# Sequence changes in a minibinder against an AraC family ligand binding domain

The target was an AraC family ligand binding domain-containing protein from Levilactobacillus parabrevis, possibly a single domain of it.

Target sequence: MRYSFGITDYSLPLYIDSISNRWTQETINRRKGYPYVHWLQTVSGAGEILIGGQQLELGPGQGILIDKDVSHAYHSVSGEWITAYFTFGGELITEMLATLRFNQFIQMPDLQFKCTT

Starting minibinder, 65 residues: SERIEEVKREVREELKDPAKIGKRLLKIKSSKKKHRAILEFLVFLKDYFFESADILDEIAEEEQN

Predicted starting complex, target first:
Amino acid sequence: MRYSFGITDYSLPLYIDSISNRWTQETINRRKGYPYVHWLQTVSGAGEILIGGQQLELGPGQGILIDKDVSHAYHSVSGEWITAYFTFGGELITEMLATLRFNQFIQMPDLQFKCTT
Amino acid sequence: SERIEEVKREVREELKDPAKIGKRLLKIKSSKKKHRAILEFLVFLKDYFFESADILDEIAEEEQN
Repeated sequence: MRYSFGITDYSLPLYIDSISNRWTQETINRRKGYPYVHWLQTVSGAGEILIGGQQLELGPGQGILIDKDVSHAYHSVSGEWITAYFTFGGELITEMLATLRFNQFIQMPDLQFKCTT
Repeated sequence: SERIEEVKREVREELKDPAKIGKRLLKIKSSKKKHRAILEFLVFLKDYFFESADILDEIAEEEQN
């Protein structure tokens, strides 16, 4: 299911807009981007993401972190594409992405990079 | 439902915790591996958010039958 939290105060250092653990992903086209930072990962199936003039495949165990306001689109390439995602923001996140020298997006393995198991 | 809205409120309040956020910021600032420390914080947020969604799903399933 998908849950919307509603932003009560955009000046907060950290806030959450929406979450889903399991979503039947529809075709999305955000020509002007989205006003939140976006983590999107594939649960099952696969999708294609059009972003930064690139075409990226997002299969199981892969995710993408997309900065706010970055134009992007995505669609299924596997029949049904099931995703997990959250959208979030705040000045704290802006500062962290600046420290990382984040440029529009990073495709990576699921955000399960940990020092330990 | 009231139970769902309660969980959402609890999530919002946890994100406002200045002591918890401040301690993590200090840890990042003092780290020799700032990129790793930030990525570990993002993993913490991901795990927290998806755990919250699991709780919300359980409540929604209970309320539907």

The binder's first helix lay along target residues Ser4, Phe5 and Leu12 to Ile16. Its second helix met the target's strands around Trp39 and Phe86, its helical stretch from Leu92 to Leu100, and its loop residues Tyr3 and Asn21. All structures and effects on binding were computed, with none measured by experiment. Residues below are the binder's unless assigned to the target.

## 1. K29L and L56M

Lys29, in the loop, had no stable target contact, while Leu56 in helix 2 rested against target Tyr3 and formed a backbone hydrogen bond to it. By the model, this mutant was more likely to bind, and it became the best design so far. Met56 kept both interactions and Leu29 added none, while Phe49 and Phe50 stopped packing against target Ile19 and Asn21, respectively. These contacts did not explain the gain.

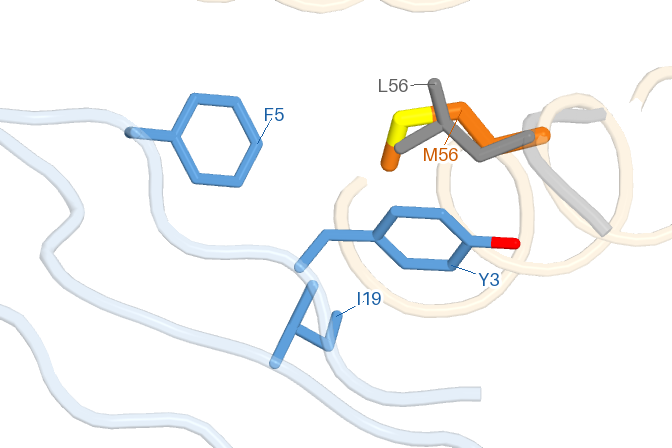
L56M beside target Tyr3, Phe5 and Ile19, with the old side chain gray, the new one orange and target residues blue. Throughout, dashed lines are the polar contacts of just the one model drawn; only those that persist from model to model count as bonds in the text.

## 2. S31G and K32S

Neither Ser31 nor Lys32, early in helix 2, touched the target consistently. The model judged the mutant less likely to bind than the best design so far, and it was dropped. The new residues made no lasting contact either. Glycine's flexibility may have weakened the helix, though its effect was not isolated.

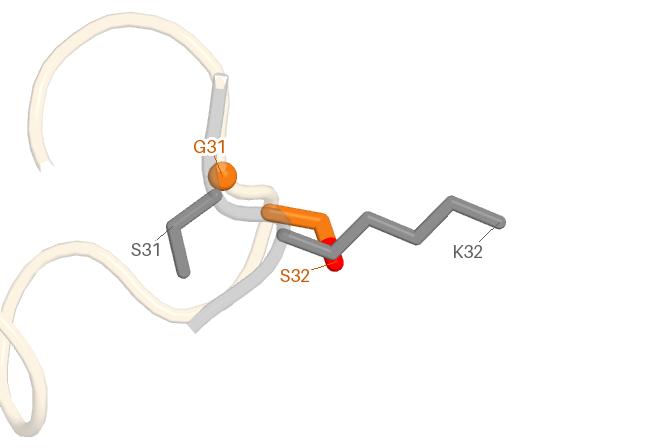
S31G and K32S, with no target residue near enough to draw.

## 3. K8L and M56Y

Lys8 in helix 1 hydrogen-bonded to the backbone of target Ser4 and lay against target Phe5; Met56 held target Tyr3. Binding became far less likely in the model, which could not place the mutant reliably. Leucine cannot make a side-chain hydrogen bond, and tyrosine may have been too bulky at position 56. Neither change was kept.

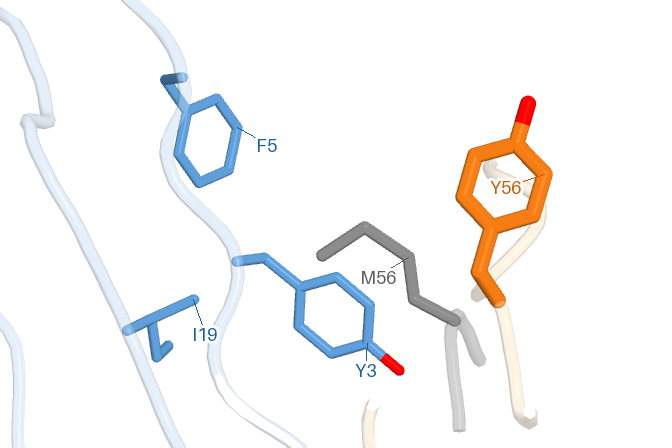
M56Y laid onto the earlier design's pose, with target Tyr3, Phe5 and Ile19.

## 4. K8R and A53G

Lys8 engaged target Ser4 and Phe5, and Ala53 in helix 2 touched target Ile19 in the best design so far. This mutant was predicted to be far less likely to bind and was discarded. No dependable complex emerged. Arginine kept the charge but perhaps not the hydrogen-bond geometry, while glycine removed a packing methyl group and may have loosened the helix.

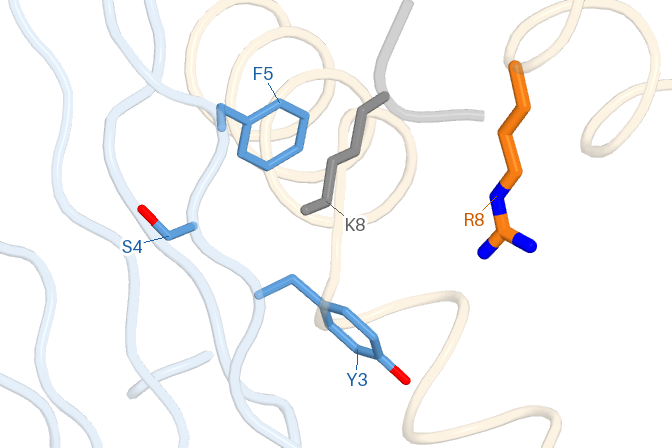
K8R overlaid on the earlier pose, near target Tyr3, Ser4 and Phe5.

## 5. P18I and K34L

Pro18 in helix 1 and Lys34 in helix 2 both lacked a regular partner on the target. The model rated the mutant more likely to bind, and it became the best design so far, carrying K29L and L56M as well.

Ile18 now packed against target Leu14, and Leu34 against target Thr99. Ala19 gained target Pro13 and Leu14, and Lys23 reached target Pro13, while Lys16 left target Leu12 and Leu25 left target Leu92. Added nonpolar packing probably helped, and removing proline may have made helix 1 more regular. Neither change could be credited alone.

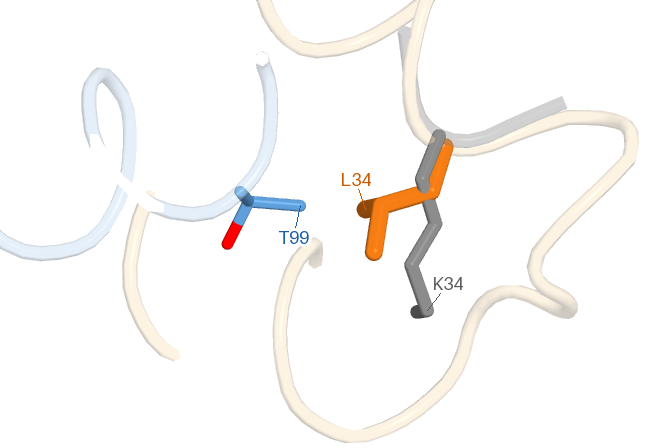
K34L beside target Thr99.

## 6. L26M and D57P

Leu26 in helix 1 leaned on target Glu95 and Met96. Asp57 in helix 2 held target Tyr3 through packing and hydrogen bonds, including a backbone one. The computed chance of binding fell sharply, and both changes were rejected. The bound arrangement was uncertain. Proline, which lacks an amide hydrogen, plausibly disrupted the helix and its grip on target Tyr3, although Met26 may have contributed.

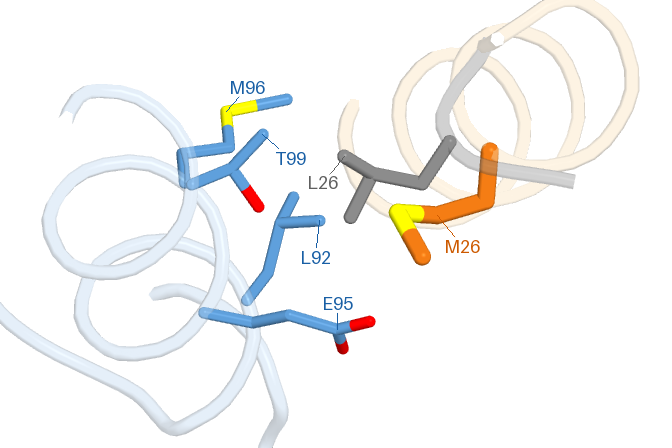
L26M placed on the earlier pose, with target Leu92, Glu95, Met96 and Thr99.

## 7. R12I and E40S

Arg12 in helix 1 hydrogen-bonded to the backbone of target Phe5, whereas Glu40 in helix 2 had no persistent contact. By the model, binding was about as likely as before, so the best design so far stood. Ile12 packed against target Phe5, Met56 lost its contact with that ring, and Ser40 stayed unengaged. The new packing may have offset the losses.

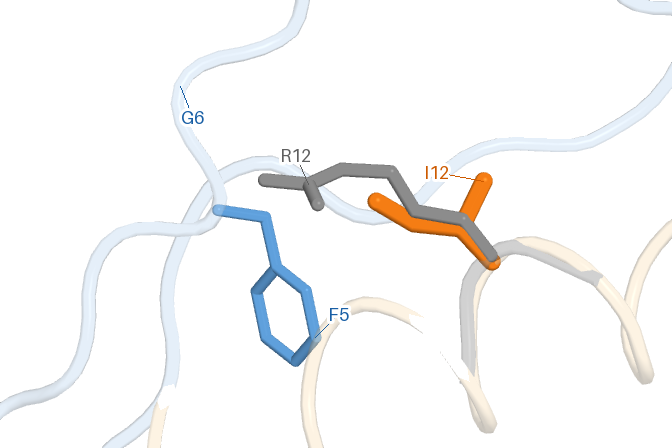
R12I next to target Phe5 and Gly6.

## 8. R12M and K46W

Arg12 bonded to the target Phe5 backbone, and Lys46 in helix 2 lay among target Trp39, Phe86 and Phe113. The predicted likelihood of binding hardly moved, and the mutant was set aside.

Met12 rested on target Phe5, while Trp46 kept target Trp39 and Phe86 and traded Phe113 for Leu111. Lys8 reached target Tyr3 and Asp57 bonded to target Asn21, but Phe50 lost its backbone bond to that asparagine and Met56 left target Phe5. Gains and losses apparently cancelled.

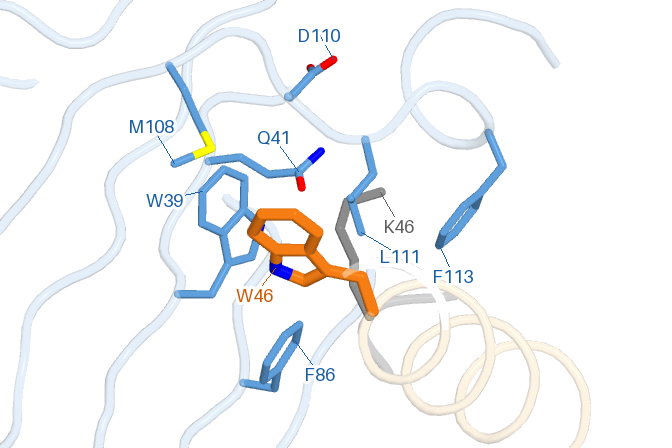
K46W among target Trp39, Gln41, Phe86, Met108, Asp110, Leu111 and Phe113.

## 9. L45V and F49H

Midway along helix 2, Leu45 touched target Leu14, and Phe49 sat against target Ile16, Phe86 and Phe88. The model found this mutant far less likely to bind, and it was not kept. The binder took a different pose, with Val45 against target Leu14, Ile16, Phe86 and Phe88, and His49 retaining only target Ile16. Polar histidine probably suited this hydrophobic patch poorly, and valine is less favorable in a helix than leucine.

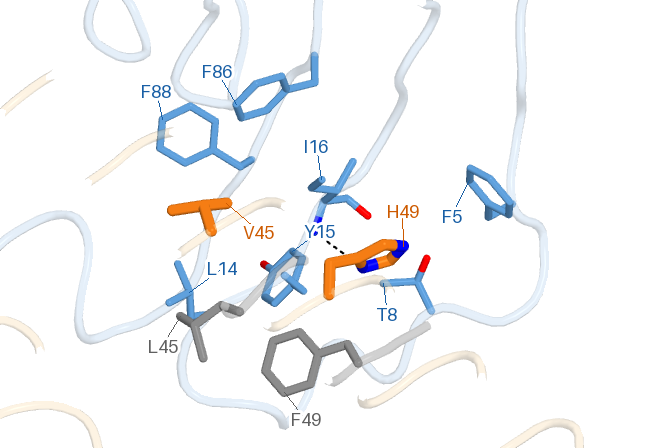
F49H and L45V, with the old binder laid onto the new pose, near target Phe5, Thr8, Leu14, Tyr15, Ile16, Phe86 and Phe88.

## 10. K8E and L45H

Lys8 met target Ser4 and Phe5, and Leu45 met target Leu14. With these changes the design was far less likely to bind, by the model, and both were abandoned. No trustworthy placement was found. A glutamate carboxylate cannot replace lysine as a hydrogen-bond donor, and histidine brought polarity to a nonpolar contact; either could have been responsible.

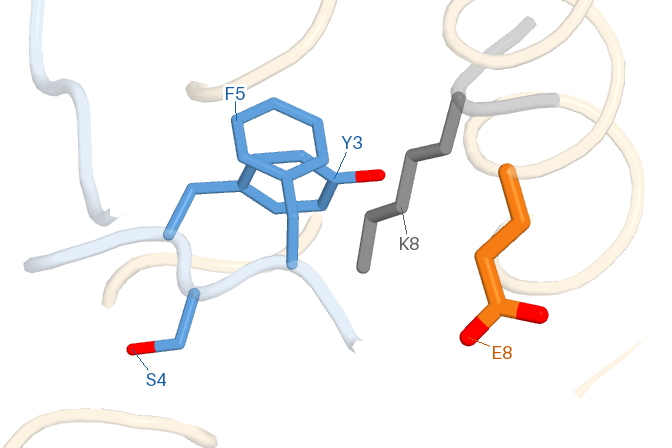
K8E with target Tyr3, Ser4 and Phe5.

## 11. H35E and E58K

In helix 2, His35 lay against target Leu100, while Glu58 made no sustained contact. The model saw essentially no difference in how likely binding was, and the changes were not adopted. Glu35 kept the packing and added a salt bridge to target Arg101; Lys58 found no partner. The cost of stripping water from the paired charges may have consumed the bridge's benefit.

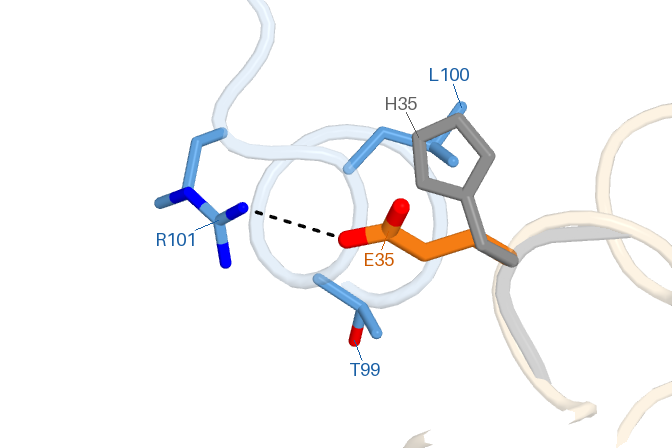
H35E near target Thr99, Leu100 and Arg101.

## 12. L42Q and A53G

Leu42 in helix 2 only grazed target Ile93, Leu97 and Leu100, and Ala53 touched target Ile19. Predicted binding became much less likely, so the mutant was dropped. Its position on the target was unresolved. Glutamine may have been costly in such nonpolar surroundings, but A53G also appeared in mutant 4 and could have explained both losses.

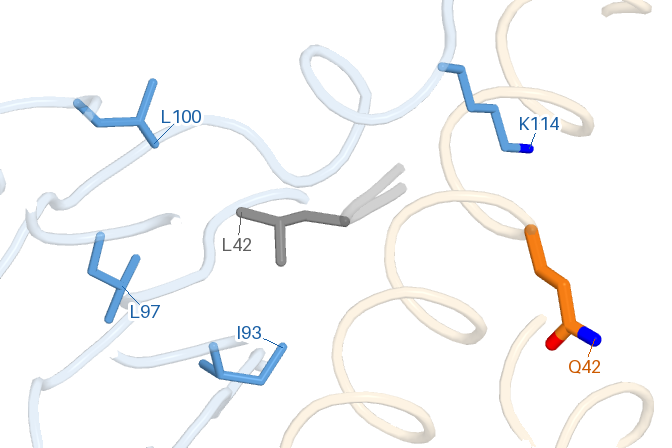
L42Q superimposed on the earlier pose, with target Ile93, Leu97, Leu100 and Lys114.

## 13. F41L and K46R

Phe41 in helix 2 covered target Leu92 and Met96, and Lys46 met target Trp39, Phe86 and Phe113. The mutant was about equally likely to bind in the model and was not carried forward. Leu41 kept only target Met96, and Arg46 kept target Trp39 and Phe86. Leu26 lost target Met96, but Leu42 gained target Phe88 and Met96, which perhaps compensated for the smaller residue at position 41.

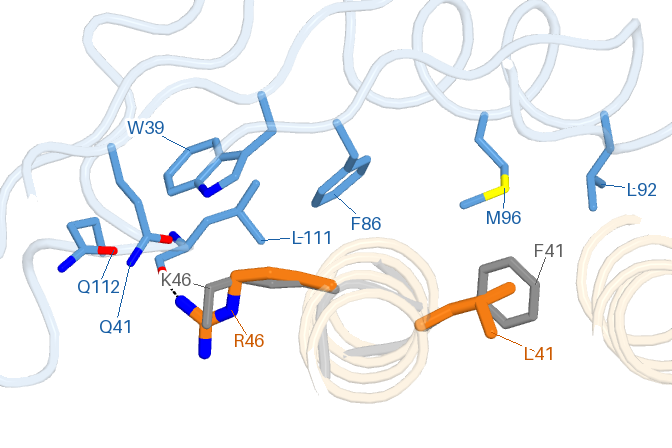
K46R and F41L with target Trp39, Gln41, Phe86, Leu92, Met96, Leu111 and Gln112.

## 14. E40A and F41Y

Glu40 had no settled target partner, while Phe41 packed against target Leu92 and Met96. The modelled prospect of binding stayed roughly level, leaving the best design so far in place. Tyr41 preserved that packing, Ala40 added nothing, and Leu15 lost touch with target Ile16. The retained ring seemed to do the same job, with no evident benefit from the hydroxyl.

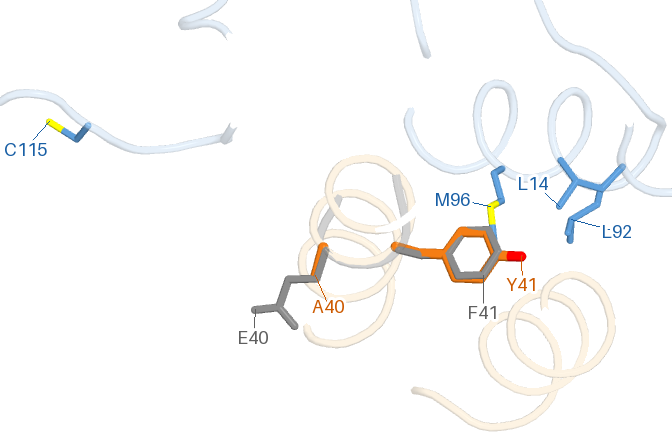
F41Y and E40A with target Leu14, Leu92, Met96 and Cys115.

## 15. E6K and I28E

Glu6 and Ile28, near opposite ends of helix 1, did not steadily engage the target. Binding was neither clearly more nor less likely by the model, and the mutant was passed over. Lys6 and Glu28 also stayed off the interface, which probably explained why the altered charges mattered little.

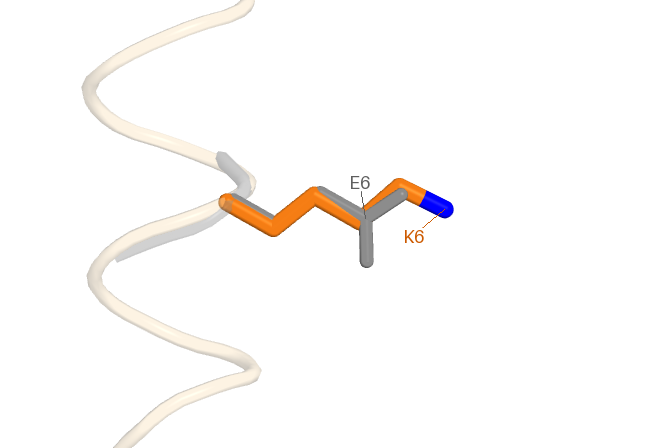
E6K, with no target residue close enough to show.

## 16. R36Y and L39I

In helix 2, Arg36 had no stable contact and Leu39 rested against target Leu100. The model left the likelihood of binding about unchanged, and neither change was retained. Tyr36 gained no partner, and Ile39 merely brushed target Leu100. Close packing here may have been dispensable because His35 and Ile38 also covered that residue.

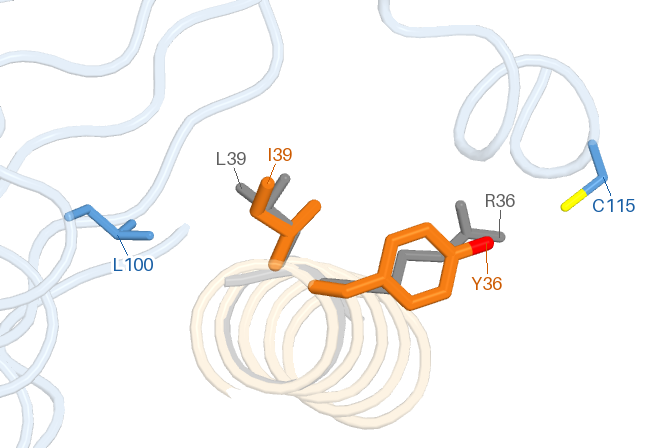
L39I and R36Y with target Leu100 and Cys115.

## 17. L42V and A53S

Leu42 lightly touched target Ile93, Leu97 and Leu100, and Ala53 sat against target Ile19. By the model, this mutant was far less likely to bind, and it was rejected. It gave no reliable bound structure. Valine may have underfilled the space at position 42, or serine's hydroxyl may have fitted poorly against target Ile19. As in mutant 12, the two positions could not be separated.

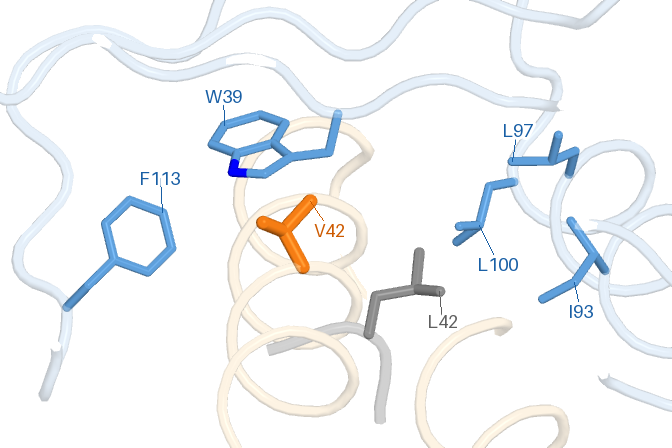
L42V among target Trp39, Ile93, Leu97, Leu100 and Phe113.

## The resulting design and the target's preferences

Mutant 5, carrying P18I, K29L, K34L and L56M, was the best overall and was predicted to be far more likely to bind than the starting design.

Final sequence: SERIEEVKREVREELKDIAKIGKRLLKILSSKKLHRAILEFLVFLKDYFFESADIMDEIAEEEQN

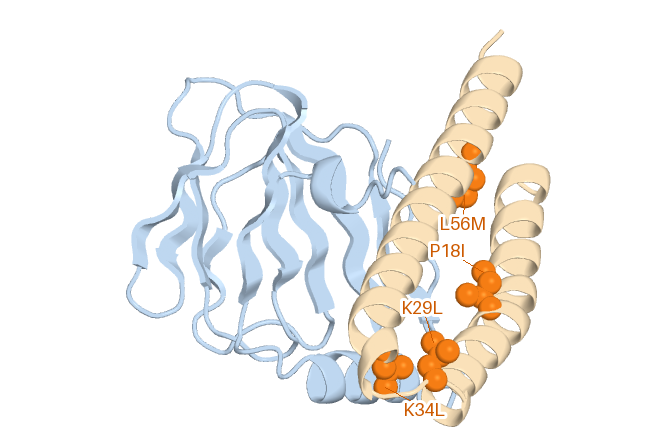
The whole final complex, with the target pale blue, the binder pale orange and side chains that differ from the start as orange spheres.

The predictions favored a broad, mostly nonpolar face across both helices. Aromatic Phe49 and Phe50 covered the target's strands around Phe86, with small Ala53 against target Ile19. Aliphatic Leu15, Ile18 and Leu45 gathered around target Leu14, while Leu26, Leu34, Ile38 and Phe41 covered the target's helical stretch. Hydrogen bonds tied Lys8 to target Ser4, Phe50 and Asp54 to target Asn21, and Met56 and Asp57 to target Tyr3.

The model tolerated arginine, isoleucine or methionine at binder position 12, phenylalanine, leucine or tyrosine at 41, and long or aromatic side chains at 46. Mutants with a new salt bridge or altered charges away from the interface showed no predicted advantage.

Because changes came in pairs, the cautions about single positions remained inferences. The predictions favored keeping Lys8, Leu42, Leu45, Phe49, Ala53 and Asp57, and avoiding both polar replacements against the target's hydrophobic patches and glycine or proline in helix 2.